Designing an antibody Fv against a DUF1127 protein

Our target is a DUF1127 domain-containing protein from Rhodobacterales: MTYANDIRSAAPASSASFGGLFKSLAERFARYKVYRETVLELSGLTDRDLADLGMSRASINAVAYEAAYGK

Our starting Fv, numbered sequentially along each chain, is: VH: DVKLVESGGGLVKLGGSLKLSCAASGFKIRLLDMSWVRQTPEKRLELVATIIAFVDDTYHPDTMKGRFTISRDNAKNTLYLQMSSLKSEDTALYYCARQLNFNIPALAYWGQGTTLTVSS VL: DVVMTQTPLSLPVSLGDPASISCRSSQSLLDSNGDTQLHWYLQKPGQSPKLLIYKASNRASGVPDKFSGSGSGTDFTLKISRVEAEDQGVYFCSQSLDLSITFGGGTKLEIK

Predicted structure:
């Protein structure tokens, strides 16, 4: 496989593909951070606080997953 | 007790810019969708923008795109509306509003509003 | 965008009489979860809007049971069983089918 050669010989296509890969990885990190931060934040709330938000302790992971990955 | 307090309104010339703020208390602003809704002098209500719970995704109606930007500072628990290229039809009372809860998008909590007047 | 049409625009009512306000949407407000995304607000003079009814028929917290909502699809009604002076103001319907929230033009309720 000659990804390095493709990048050097086809700069517009290679740079577009390479730039797209970096943006995808950055988006994945950002989504994972949203998931982790949301789980931590919701886990620190009381059961009453969660219910006031329309949530339950059992739904925390599902809510965090939707926040991070549902769009 | 959920409380929303808007500020930053005033008199601005055509083409000018202004940033509105909404200080929230009684809940963490990151956890729920937040919106700016304006009321025109004719008393019509119009959505200006929405920012989505937990993420920085935003929605702007087509008539607002490119001129208005909603944002928030989770550490300060404050919602913002950056407005630019202001037109006379932007004269309105601007409300900060919050959905009832995570599952119900109805706007249940409203501030008192802050007035923007755009003069020629 | 979903267009919300309210009738009447002005509603003079005698004290103690019932009142009925109609709202029509340009498309069905039934979402994929089976919920009807139609809400009613009251804005009393000099005040911010207050949520009365959400999802067509559910009263918001603290709203008296003299207010009731009904309807489905594209046709909706807000009823007030006995109008009092404190019920005066402008009533708005609103849809939240997606992020594109839109409001009706309002119905001004006055004691005549």
């Amino acid at each position: 496989m000659t990804y390095a050669n493709d990048i050097r010989s086809a700069a517009p296509a290679s740079s577009a593909s390479f730039g797209g890969l970096f943006k995808s990885l950055a988006e994945r990190f950002a989504r994972y951070k949203v998931y982790r931060e949301t789980v931590l934040e919701l886990s620190g709330l009381t059961d009453r606080d969660l219910a006031d938000l329309g949530m339950s302790r059992a739904s925390i992971n599902a809510v965090a997953y939707e926040a991070a990955y549902g769009k | 007790d959920v409380k929303l307090v808007e500020s930053g309104g005033g008199l601005v010339k055509l083409g000018g810019s202004l940033k509105l703020s909404c200080a929230a208390s009684g809940f963490k602003i990151r956890l729920l969708d937040m919106s700016w809704v304006r009321q025109t002098p004719e008393k019509r209500l119009e959505l200006v923008a929405t920012i989505i719970a937990f993420v920085d995704d935003t929605y702007h109606p087509d008539t607002m795109k490119g001129r208005f930007t909603i944002s928030r500072d989770n550490a300060k628990n404050t919602l913002y509306l950056q407005m630019s290229s202001l037109k006379s039809e932007d004269t309105a009372l601007y409300y900060c509003a919050r959905q009832l809860n995570f599952n119900i998008p109805a706007l249940a909590y409203w501030g008192q509003g802050t007035t923007l007047t755009v003069s020629s | 965008d979903v267009v919300m049409t309210q009738t009447p625009l002005s509603l003079p009512v005698s004290l103690g009489d019932p009142a009925s306000i109609s709202c029509r949407s340009s498309q069905s407000l039934l979402d994929s979860n089976g919920d009807t995304q139609l809400h009613w607000y009251l804005q009393k003079p000099g005040q911010s809007p207050k949520l009365l009814i959400y999802k067509a028929s559910n009263r918001a917290s603290g709203v008296p049971d003299k207010f009731s909502g009904s309807g489905s699809g594209t046709d909706f009604t807000l009823k007030i069983s006995r109008v009092e002076a404190e019920d005066q103001g402008v009533y708005f319907c609103s849809q939240s089918l997606d992020l594109s929230i839109t409001f009706g033009g309002g119905t001004k309720l006055e004691i005549k």

Every structure and binding effect here comes from computation, not from measurement.

1. We begin with heavy phenylalanine 54 to tyrosine, which is predicted to weaken binding. Heavy Phe54, in CDR-H2, rests against target Thr38, Val63 and Ala67, whereas the tyrosine design cannot be placed reliably on the target. The added hydroxyl may be costly to bury in this largely nonpolar patch. We keep the starting design.

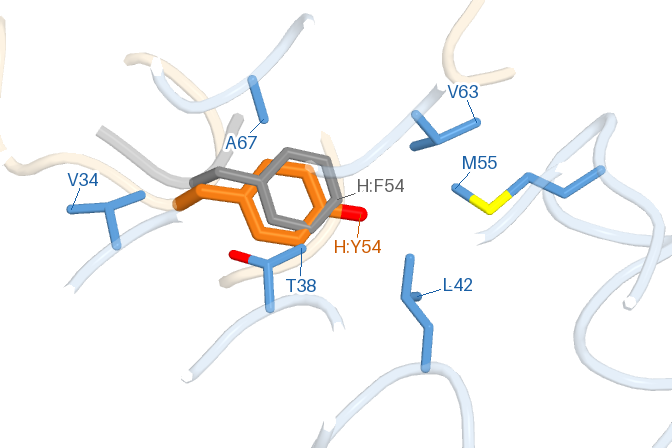
Heavy phenylalanine 54 (gray) to tyrosine (orange) is shown with target residues in blue, including Thr38, Val63 and Ala67. Only one of the repeated predictions is pictured each time, with dashes for its possible hydrogen bonds; the discussion ignores those that don't recur across predictions.

2. Versus the start, the design pairing heavy arginine 30 to tyrosine with heavy phenylalanine 54 to tyrosine is predicted to be a far weaker binder. Heavy Arg30, in CDR-H1, makes a hydrogen bond to target Thr38 and a salt bridge to target Glu41. Losing that charge could hurt, but we have no dependable structure of the mutant complex.

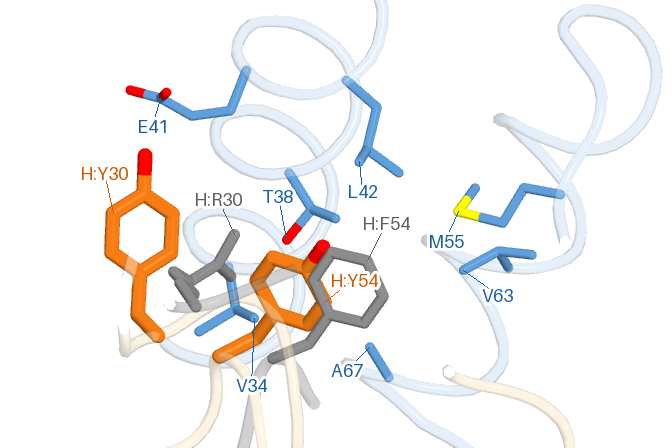
Heavy arginine 30 to tyrosine and phenylalanine 54 to tyrosine appear with target Thr38, Glu41, Val63 and Ala67.

3. Computed affinity after heavy leucine 31 to isoleucine stands below that of the start. Heavy Leu31, in CDR-H1, nestles against target Glu41, Leu42 and Leu53. Isoleucine is just as large and oily but branches nearer the backbone, so shape may matter here, although its placement is too uncertain to confirm this.

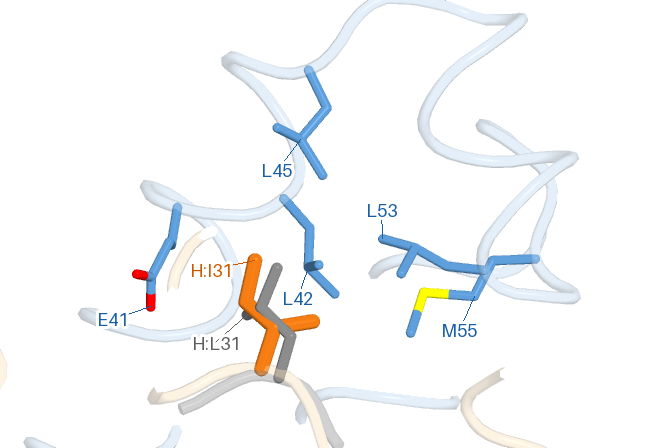
Heavy leucine 31 to isoleucine is drawn beside target Glu41, Leu42 and Leu53.

4. Changing heavy leucine 32 to glutamate is expected to weaken binding greatly. This CDR-H1 leucine lies against target Leu53, and no trustworthy binding arrangement emerges for the mutant. A carboxylate, which prefers water, is presumably a poor partner for that hydrocarbon side chain.

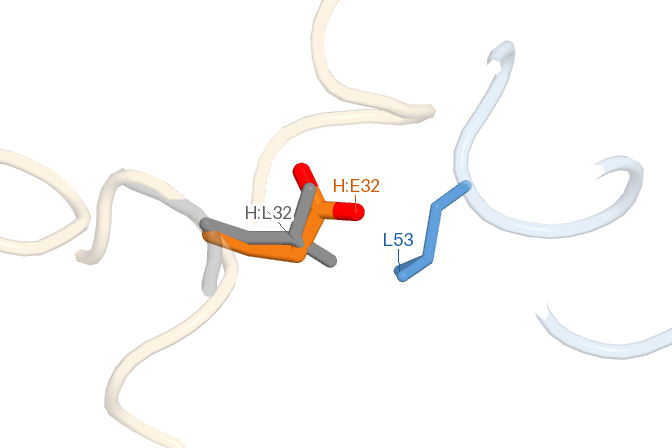
Heavy leucine 32 to glutamate is shown with target Leu53.

5. Versus the start, the design with heavy aspartate 33 to serine is predicted to be the stronger binder. Neither residue at this CDR-H1 position touches the target consistently, so direct contacts do not explain the gain. Removing a negative charge might help indirectly. We carry heavy Ser33 forward in the best design so far.

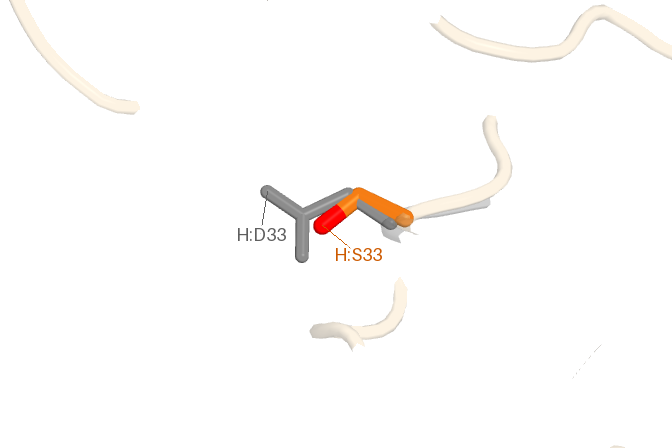
Heavy aspartate 33 to serine appears with no target residue near enough to draw.

6. Modelled affinity after heavy phenylalanine 54 to methionine stands above that of the best design so far. Beforehand, the ring touches target Thr38, Leu42, Met55, Val63 and Ala67; methionine retains Thr38, Val63 and Ala67. The gain despite that smaller footprint suggests that a flexible nonpolar chain fits more comfortably than a rigid ring. We keep heavy Met54.

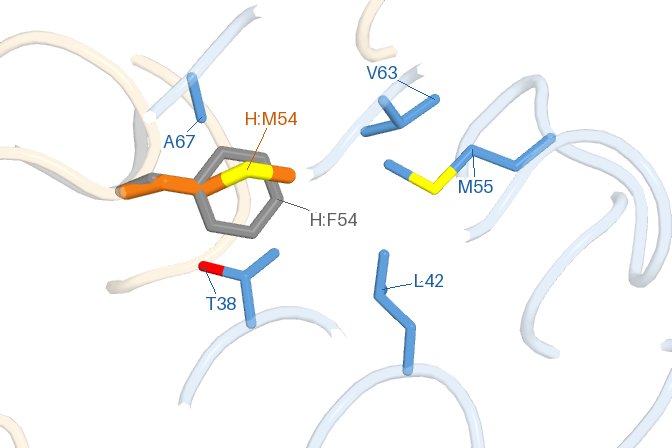
Heavy phenylalanine 54 to methionine is shown among target Thr38, Leu42, Met55, Val63 and Ala67.

7. On this updated background, heavy leucine 32 to glutamate is again predicted to weaken binding sharply. This time we can see the glutamate lying against target Leu53, as the leucine does. Keeping a contact is evidently not enough: the charge probably gives up water without finding a partner in return.

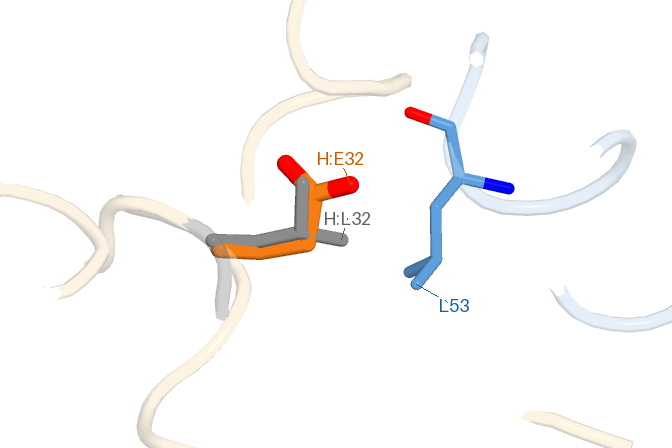
Heavy leucine 32 to glutamate is drawn next to target Leu53.

8. Versus the best design so far, the design with heavy lysine 28 to tyrosine is expected to be a much weaker binder. Heavy Lys28, in CDR-H1, leans on target Glu41 and forms a salt bridge with it. Tyrosine meets target Leu45 instead, and that nonpolar contact apparently cannot make up for the missing positive charge.

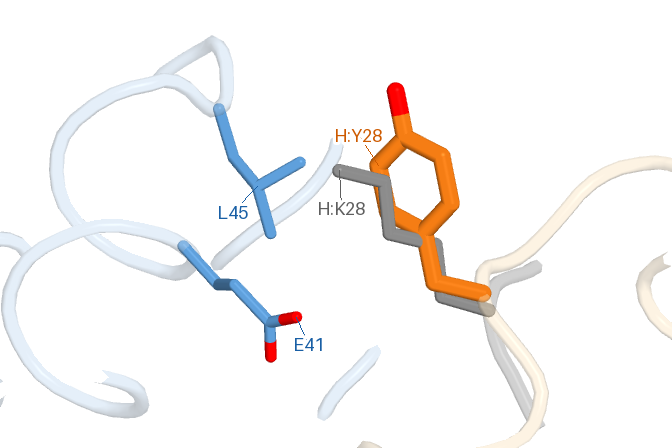
Heavy lysine 28 to tyrosine appears beside target Glu41 and Leu45.

9. Predicted affinity after heavy arginine 30 to glutamate falls far below that of the best design so far. The hydrogen bond and packing with target Thr38 disappear, along with the salt bridge to target Glu41. The new carboxylate sits against that same glutamate, so attraction has likely turned into repulsion.

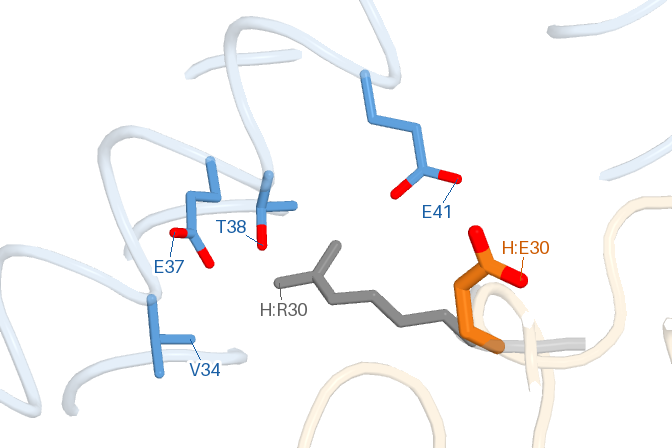
Heavy arginine 30 to glutamate is shown with target Val34, Glu37, Thr38 and Glu41.

10. Together, heavy leucine 31 to glycine and heavy asparagine 103 to aspartate are computed to weaken binding severely. Glycine removes the side chain that meets target Glu41, Leu42 and Leu53. Aspartate puts a charge in CDR-H3 where asparagine hydrogen-bonds to the backbone of target Gly54. Either could be costly, but the mutant complex is uncertain and we cannot divide the blame.

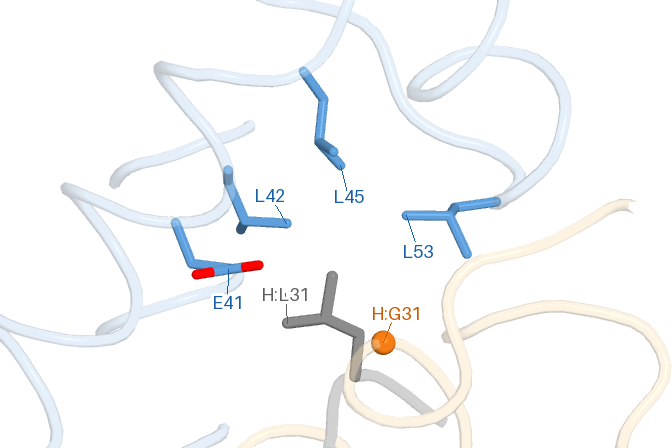
Heavy leucine 31 to glycine is drawn with target Glu41, Leu42, Leu45 and Leu53.

11. Versus the best design so far, the design combining heavy leucine 32 to isoleucine and heavy phenylalanine 102 to leucine is predicted to be the stronger binder. Heavy Ile32 still touches target Leu53. In CDR-H3, heavy Leu102 preserves the backbone-to-backbone hydrogen bond with target Leu53 and now packs against that residue, giving up the ring's contacts with target Met55, Val63 and Glu66. Heavy Met54 also reaches target Leu42. A snugger fit around target Leu53 may explain the gain, though neither mutation can be credited alone. Both go forward.

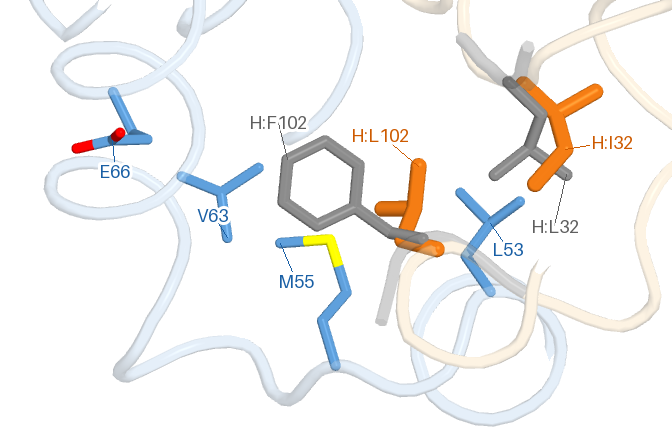
Heavy leucine 32 to isoleucine and phenylalanine 102 to leucine appear with target Leu53, Met55, Val63 and Glu66.

12. Expected affinity after heavy lysine 28 to arginine is roughly level with that of the best design so far. Lysine now only grazes target Glu41 and Leu45, while arginine packs against both and forms a salt bridge with the glutamate. Recalling the tyrosine, we might infer that positive charge matters more here than close contact. Lysine stays.

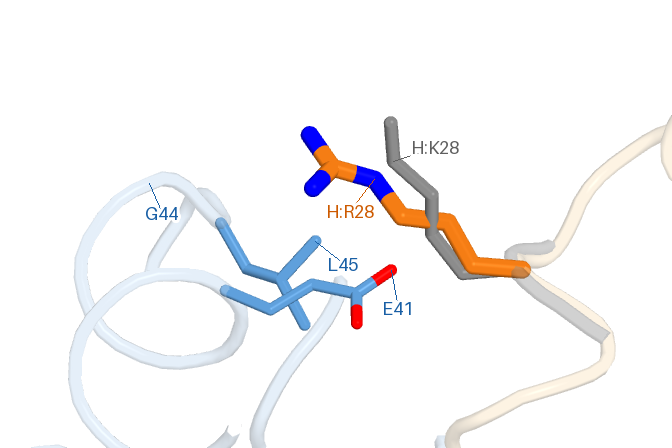
Heavy lysine 28 to arginine is shown near target Glu41, Gly44 and Leu45.

13. The modelled effect of heavy isoleucine 32 to tryptophan with heavy methionine 54 to leucine is to weaken binding greatly. Tryptophan touches target Asp52 as well as Leu53, but heavy Leu54 holds only target Thr38 and Ala67, losing Leu42 and Val63. Heavy Arg30 also loses its packing with target Thr38, and heavy Leu31 with target Leu42. The bulky ring may push its neighbors away, the branched leucine may lack reach, or both.

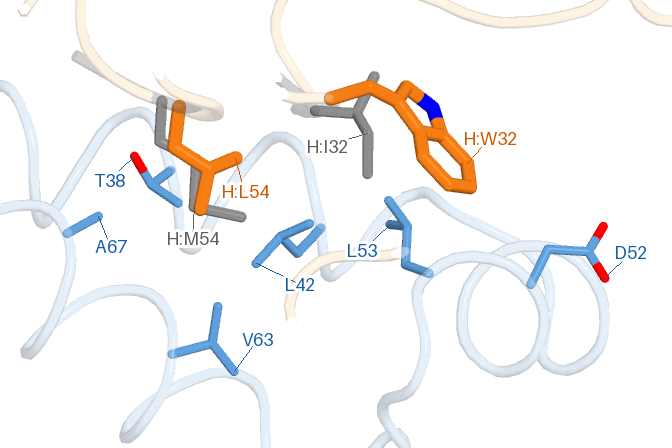
Heavy isoleucine 32 to tryptophan and methionine 54 to leucine appear with target Thr38, Leu42, Asp52, Leu53, Val63 and Ala67.

14. Versus the best design so far, the design with heavy leucine 31 to methionine and heavy valine 55 to threonine is computed to be the weaker binder. Heavy Met31 still meets target Glu41, Leu42 and Leu53. In CDR-H2, threonine just brushes target Val34 and Ala67, as valine does. The contacts leave this loss unexplained.

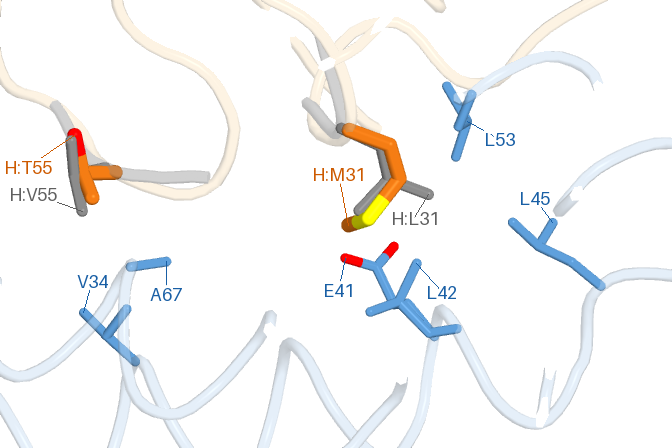
Heavy leucine 31 to methionine and valine 55 to threonine are drawn with target Val34, Glu41, Leu42, Leu53 and Ala67.

15. Predicted affinity after heavy leucine 31 to alanine stands far below that of the best design so far. Alanine reaches only target Leu53, letting go of Glu41 and Leu42, and heavy Met54 loses target Leu42 too. Heavy Arg30 gains packing with target Glu41, and heavy Arg98 a salt bridge with target Asp52, but these seemingly cannot offset an underfilled hydrophobic site.

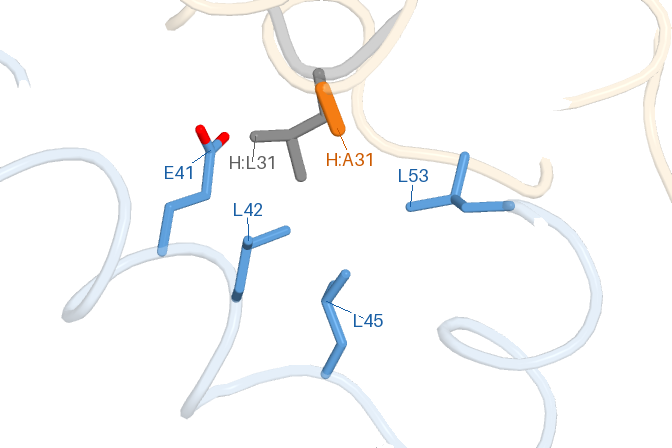
Heavy leucine 31 to alanine is shown beside target Glu41, Leu42, Leu45 and Leu53.

16. Changing heavy arginine 30 to threonine is expected to weaken binding a great deal. The short, neutral side chain loses target Thr38 and scarcely reaches target Glu41. Heavy Lys28 picks up a salt bridge to that glutamate, which suggests that a neighboring charge cannot replace arginine's combination of reach, charge and hydrogen bonding.

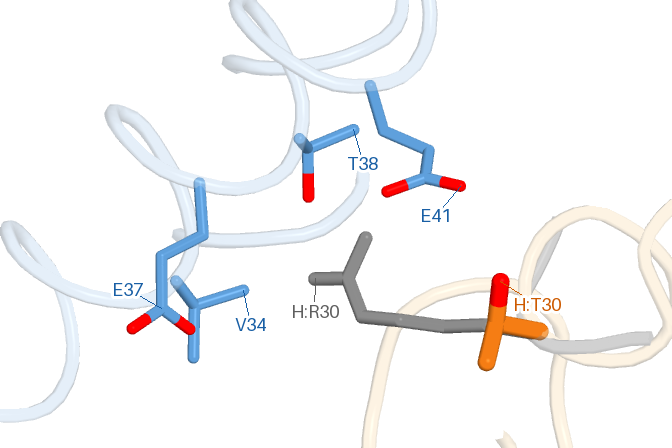
Heavy arginine 30 to threonine appears with target Val34, Glu37, Thr38 and Glu41.

17. Versus the best design so far, the design with heavy arginine 30 to tyrosine and heavy aspartate 57 to asparagine is predicted to be a far weaker binder. Tyrosine hydrogen-bonds to target Thr38 and touches target Glu41, but cannot pair with its charge. In CDR-H2, asparagine drops the salt bridge to target Lys71. Heavy Lys28 again bridges to target Glu41, while heavy Met54 loses target Leu42. The lost charge pairs are a plausible cause, though we cannot separate the mutations.

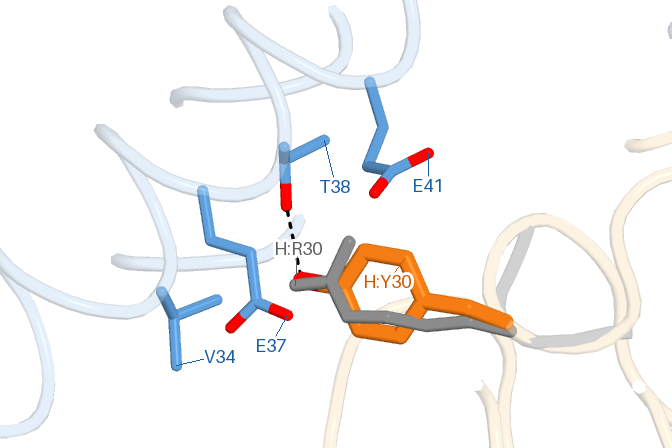
Heavy arginine 30 to tyrosine is drawn near target Val34, Glu37, Thr38 and Glu41.

The best overall is design 11, with a confidently modelled interface and far stronger predicted binding than the start. Its heavy chain carries leucine 32 to isoleucine, aspartate 33 to serine, phenylalanine 54 to methionine and phenylalanine 102 to leucine, and its light chain is unchanged: VH: DVKLVESGGGLVKLGGSLKLSCAASGFKIRLISMSWVRQTPEKRLELVATIIAMVDDTYHPDTMKGRFTISRDNAKNTLYLQMSSLKSEDTALYYCARQLNLNIPALAYWGQGTTLTVSS VL: DVVMTQTPLSLPVSLGDPASISCRSSQSLLDSNGDTQLHWYLQKPGQSPKLLIYKASNRASGVPDKFSGSGSGTDFTLKISRVEAEDQGVYFCSQSLDLSITFGGGTKLEIK

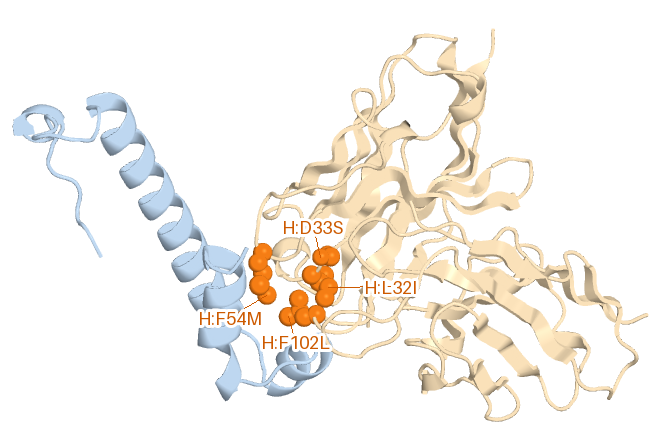
The whole final complex shows the target in pale blue and the binder in pale orange, with side chains that differ from the start as orange spheres.

So what does this target want? The predictions favor well-fitted, nonaromatic hydrophobic side chains: heavy Leu31 against target Leu42 and Leu53, flexible heavy Met54 across target Thr38, Leu42, Val63 and Ala67, and heavy Ile32 and Leu102, taken as a pair, around target Leu53. They also favor long, positive heavy Arg30 facing target Thr38 and Glu41, lysine or arginine at heavy 28, and serine over aspartate at heavy 33.

The modelled interface further pairs heavy Asp57 with target Lys71, while heavy Asn101, Leu102 and Asn103 hold target Leu53 and Gly54 through packing and hydrogen bonds to the target backbone, though none of these positions is tested alone. The predictions argue against negative charge at heavy 30 or 32, a short neutral residue at heavy 30, tyrosine at heavy 28 or 54, and shrinking or rebranching heavy Leu31.